User: A single phenylalanine lies among the aliphatic and charged residues of this site on Caenorhabditis elegans vitellogenin-1. What suits it in an antibody Fv?

Target: SVCKVQKNQIRTFDDVLYNTPLTTCYSLIAKDCSEEPTFAVLSKKTEKNSEEMIIKVIRGEQEIVAQLQNEEIRVKVDGKKILSEDYSAHQIERLGESDIVIELPEGEVRFDGYTIKTQLPSYSRKNQLCGLCGNNDDESTNEFYTSDNTETKDIEEFHRSYLLKNEECE

Starting Fv: VH: EVQLVQSGAEVKKPGSSVKVSCKASGGTFSTYVISWVRQAPGQGLEWMGVIIPIFGKANYAQKFQGRVTITADESTSTAYMELSSLRSEDTAVYYCARGPNYRTTFDYWGQGTLVTVSS VL: NFMLTQPHSVSESPGKTVTISCTRSSGSIASNYVQWYQQRPGSAPTTVIYDDNQRPSGVPDRFSGSIDSSSNSASLTISGLKTEDEADYYCQSYDSRNHPVVFGGGTKLTVL

Advisor: All structures and binding outcomes here come from computed models of the complex, not measurements. The starting Fv has no reliable placement on the target. Numbering is sequential along each chain, and the parent sequence means the best design so far.

User: What does VH G99→S do in CDR-H3?

Advisor: The glycine has no assignable contacts, and the design is equally poor by the score. The Fv remains unplaced, and the parent sequence stays.

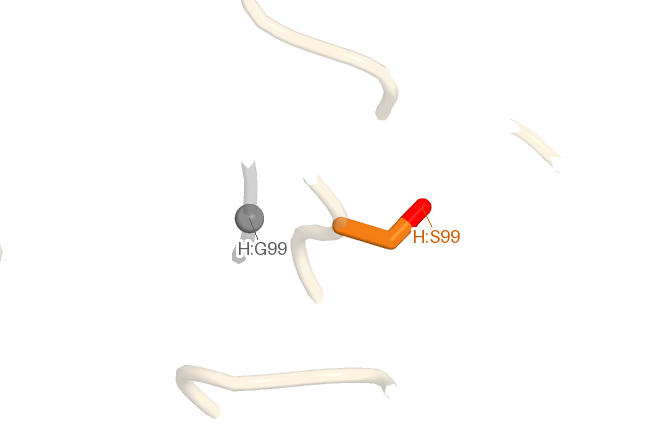
VH G99→S is shown with the old residue gray and the new orange; target residues, otherwise blue, are too distant to appear. Each close-up shows one of several predicted models, with close polar atoms joined by dashes; a bond that most other predictions lack is treated as absent in the text.

User: And VH I52→R in CDR-H2 with VL H99→R in CDR-L3?

Advisor: Neither original residue has a known partner. Predicted affinity increases, so both mutations carry forward. The placement is still too uncertain to explain why.

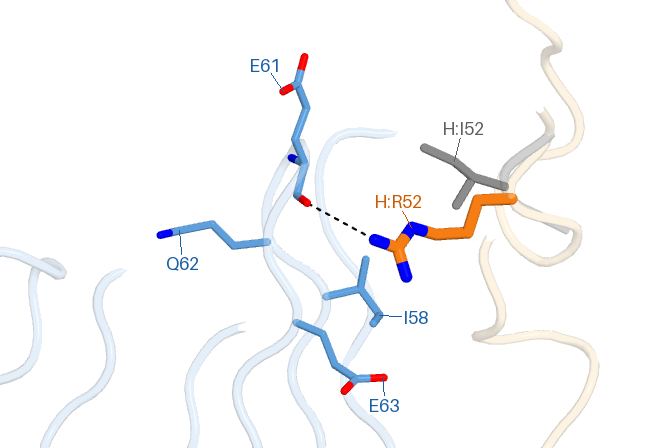
VH I52→R appears with target I58, E61, Q62 and E63.

User: What about VH T31→I with VL N32→D/D51→E?

Advisor: These CDR-H1, L1 and L2 positions have no dependable contacts. Predicted affinity is about the same, the pose stays unresolved, and nothing is kept.

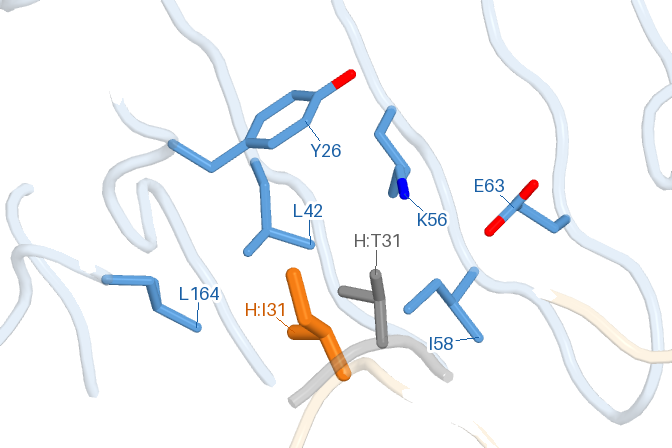
VH T31→I appears with target residues including L42, K56 and I58.

User: How does VL N53→Y/R99→H/V101→W fare?

Advisor: The parent sequence offers no trustworthy contacts for these CDR-L2 and L3 residues. The design is roughly level by the score and is set aside. None of the new side chains touches the target consistently.

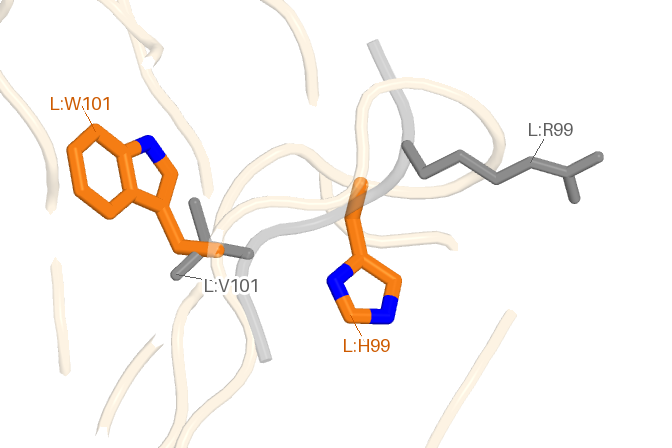
VL R99→H/V101→W is shown with the old binder overlaid on the new pose.

User: And VL D51→E/R99→H/P100→Y, in the same loops?

Advisor: Again the old contacts are undefined. This design is predicted to bind better and becomes the parent sequence. VL H99 hydrogen-bonds to target E61, VL E51 grazes target K80, and VL Y100 has no lasting partner. The polar pairings may help, but no mutation is isolated.

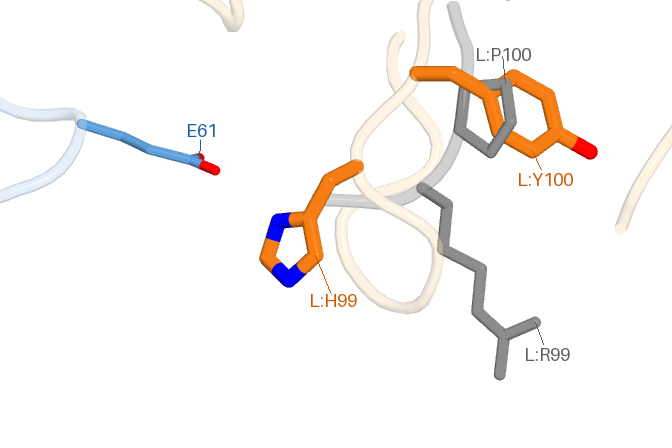
VL R99→H/P100→Y appears with target E61, the old binder overlaid on the new pose.

User: What happens with VH T28→Q/S30→F/R52→Y?

Advisor: In CDR-H1, VH T28 rests against target Y26 and L164 and hydrogen-bonds to target N166. VH S30 also meets target L164, and VH R52 lies against target I58. Predicted affinity is far lower, and the design is dropped. It has no settled pose, perhaps because the bulkier residues do not fit.

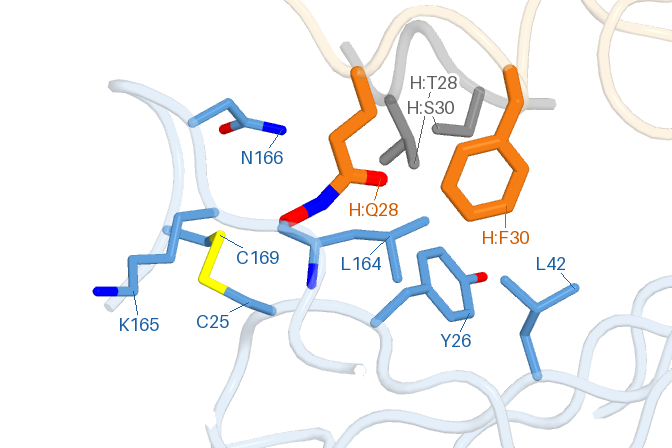
VH T28→Q/S30→F appears with target residues including Y26, L164 and N166.

User: And VH T28→I/T31→D/N101→H?

Advisor: VH T28 has those same partners. VH T31 touches target L42 and K56, hydrogen-bonding to the lysine, while VH N101 in CDR-H3 meets target D78. The design is far inferior by the score and is discarded. No reliable pose remains, so the cause is unclear, however attractive an aspartate near a lysine looks.

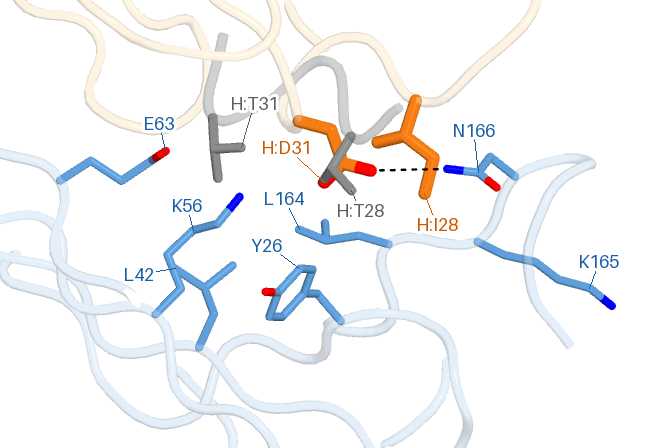
VH T28→I/T31→D appears with target residues including Y26, L42, K56 and L164.

User: What about VL N32→D/N53→Y/R97→S/V101→W?

Advisor: These residues span all three VL loops, and none holds a target contact. Together the mutations are predicted to be helpful, and they join the parent sequence. Their new side chains also lack persistent partners, so direct contacts do not explain the gain.

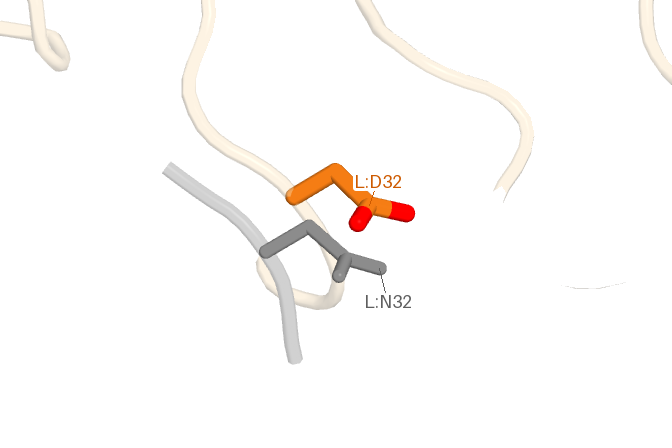
VL N32→D is shown with no target residue in range.

User: What does VH R52→Y do alone?

Advisor: The arginine lies against target I58 and now hydrogen-bonds to the backbone of target E61. Predicted affinity decreases sharply, so arginine stays. With tyrosine the Fv loses its defined placement, possibly because a rigid ring fits poorly here.

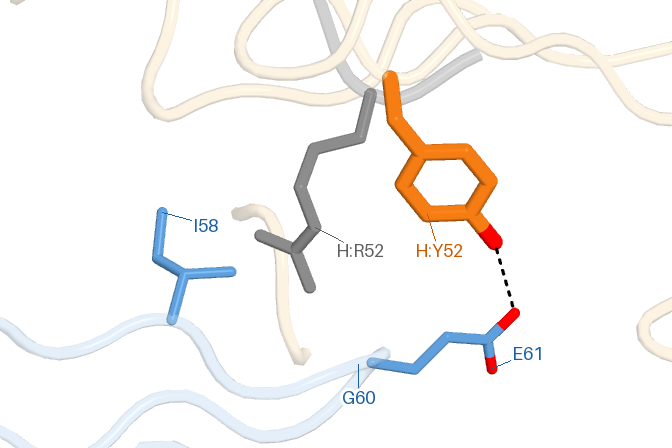
VH R52→Y appears with target I58, G60 and E61.

User: And VH I54→E/F55→L, in CDR-H2?

Advisor: VH I54 touches target L42, and its backbone hydrogen-bonds to target K31. VH F55 nestles against target P37, I58 and F39, the site's phenylalanine. The design is predicted to bind slightly worse and is not kept. The pose shifts, rearranging CDR-H1 contacts. VH E54 retains the backbone bond and forms a salt bridge with target K56, while VH L55 covers much the same patch as the ring did. The charge pair may not quite repay the reduced hydrophobic bulk.

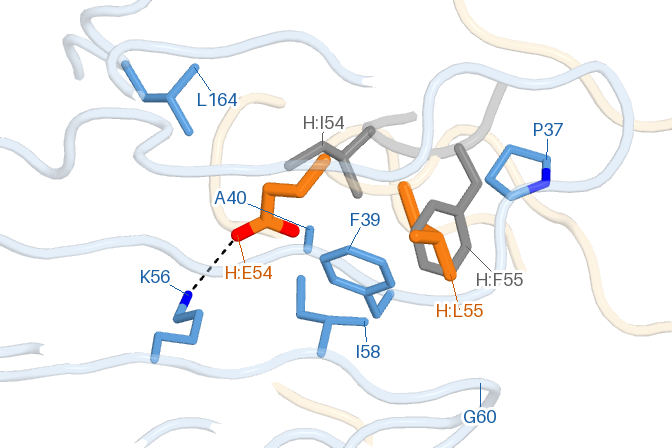
VH I54→E/F55→L appears with target residues including P37, F39, K56 and I58.

User: How about VH R52→I/T105→Y?

Advisor: VH R52 engages target I58 and E61, while VH T105 in CDR-H3 has no regular partner. The pair is predicted to be very harmful, and the parent sequence stands. The pose becomes uncertain, leaving each mutation's share unknown.

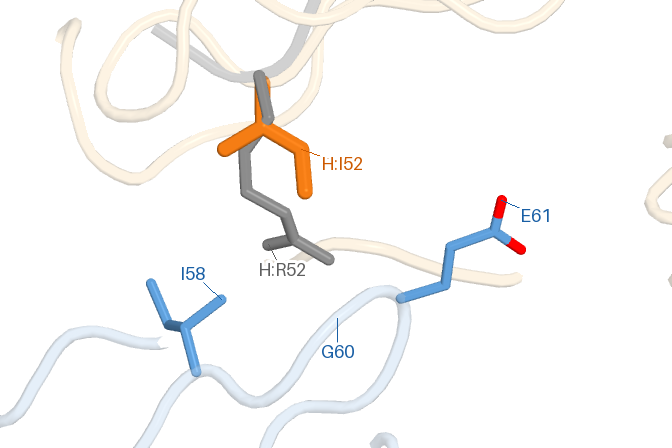
VH R52→I appears with target I58, G60 and E61.

User: And VH G99→S/P100→R/T105→A, all in CDR-H3?

Advisor: Only VH P100 reaches the target, brushing its E63. The mutations are predicted to be harmless but bring no clear gain, and are left out. VH R100 forms a salt bridge with target E63 and meets target D78 and G79. Lost CDR-H1 contacts with target L164 and E167 may offset that.

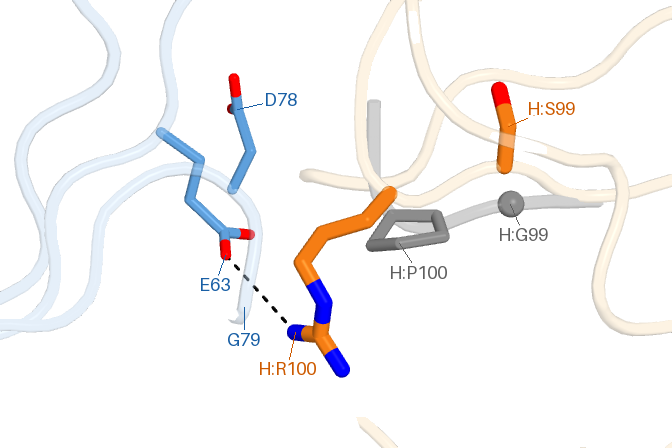
VH G99→S/P100→R appears with target E63, D78 and G79.

User: What about VH R52→I/G99→S/T105→A?

Advisor: Of these, only VH R52 holds the target, at its I58 and E61. Predicted affinity is far higher, making this the parent sequence. VH I52 just skims target G60, VH S99 and A105 have no stable partners, and VH F55 gains target A40. Since isoleucine also appears in the poor design with VH Y105, its effect seems to depend on context. Compact residues may let the loops settle better, though the contacts explain little.

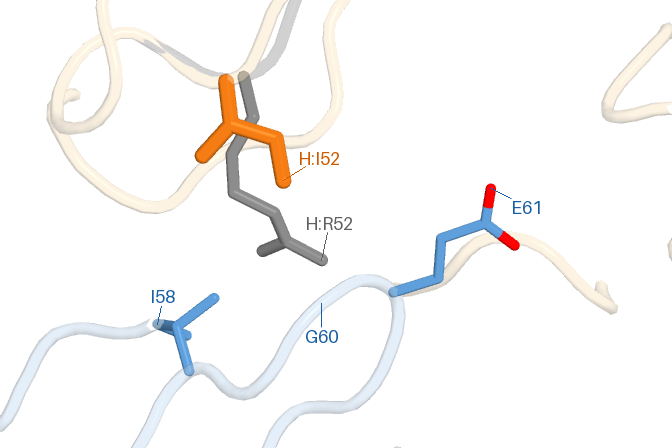
VH R52→I is shown beside target I58, G60 and E61.

User: And VH F55→Y/N101→R?

Advisor: VH F55 sits against target P37, F39, A40 and I58, while VH N101 touches target D78 and hydrogen-bonds to its backbone. The design is predicted to bind far worse and is dropped. Yet VH Y55 hydrogen-bonds to the target backbone at T38, I58 and G60, and VH R101 keeps the bond to target D78. Burying a hydroxyl or accommodating arginine may cost more than these bonds return.

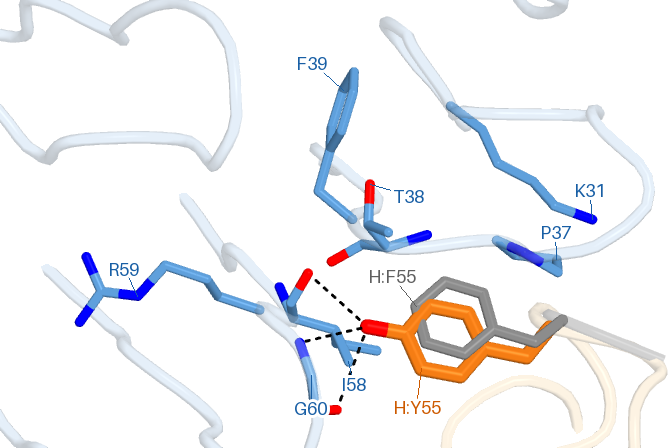
VH F55→Y appears with target residues including P37, T38, F39, I58 and G60.

User: Which design is best overall?

Advisor: The one carrying VH G99→S/T105→A and VL N32→D/D51→E/N53→Y/R97→S/P100→Y/V101→W, with VH I52 and VL H99 restored. It is far superior to the start by the score, and its interface is confidently modelled.

Final Fv: VH: EVQLVQSGAEVKKPGSSVKVSCKASGGTFSTYVISWVRQAPGQGLEWMGVIIPIFGKANYAQKFQGRVTITADESTSTAYMELSSLRSEDTAVYYCARSPNYRTAFDYWGQGTLVTVSS VL: NFMLTQPHSVSESPGKTVTISCTRSSGSIASDYVQWYQQRPGSAPTTVIYEDYQRPSGVPDRFSGSIDSSSNSASLTISGLKTEDEADYYCQSYDSSNHYWVFGGGTKLTVL

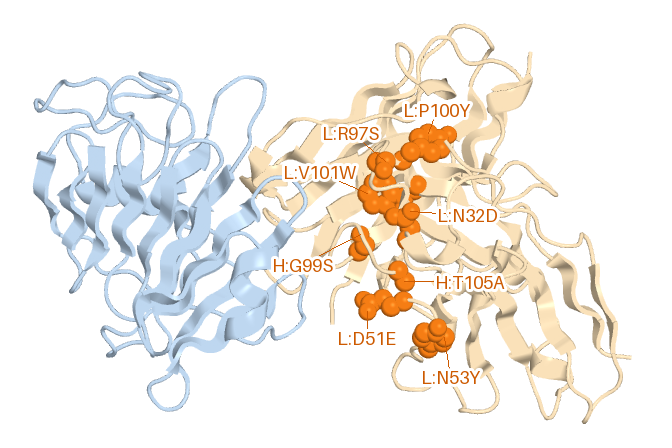
The whole complex shows the target pale blue, the binder pale orange, and side chains differing from the start as orange spheres.

User: What does this target want from a binder?

Advisor: The predictions favor a hydrophobic center: phenylalanine at VH 55 against target P37, F39, A40 and I58, and isoleucine at VH 54 against target L42. Small hydroxyl-bearing residues suit CDR-H1, with VH T28 and S30 on target L164 and VH T31 hydrogen-bonded to target K56.

Polar partners surround this center. VH K57 and VL E51 form salt bridges with target E36 and K80 respectively, VL Y94 and H99 hydrogen-bond to target E61, and VH N101 bonds to the backbone of target D78.

The predictions also favor VH I52, S99 and A105 as a set. They argue against tyrosine at VH 52 and, less certainly because other mutations accompany them, against bulkier CDR-H1 residues, tyrosine at VH 55 or 105, and replacing VH N101. Extra hydrogen bonds or salt bridges do not guarantee higher predicted affinity.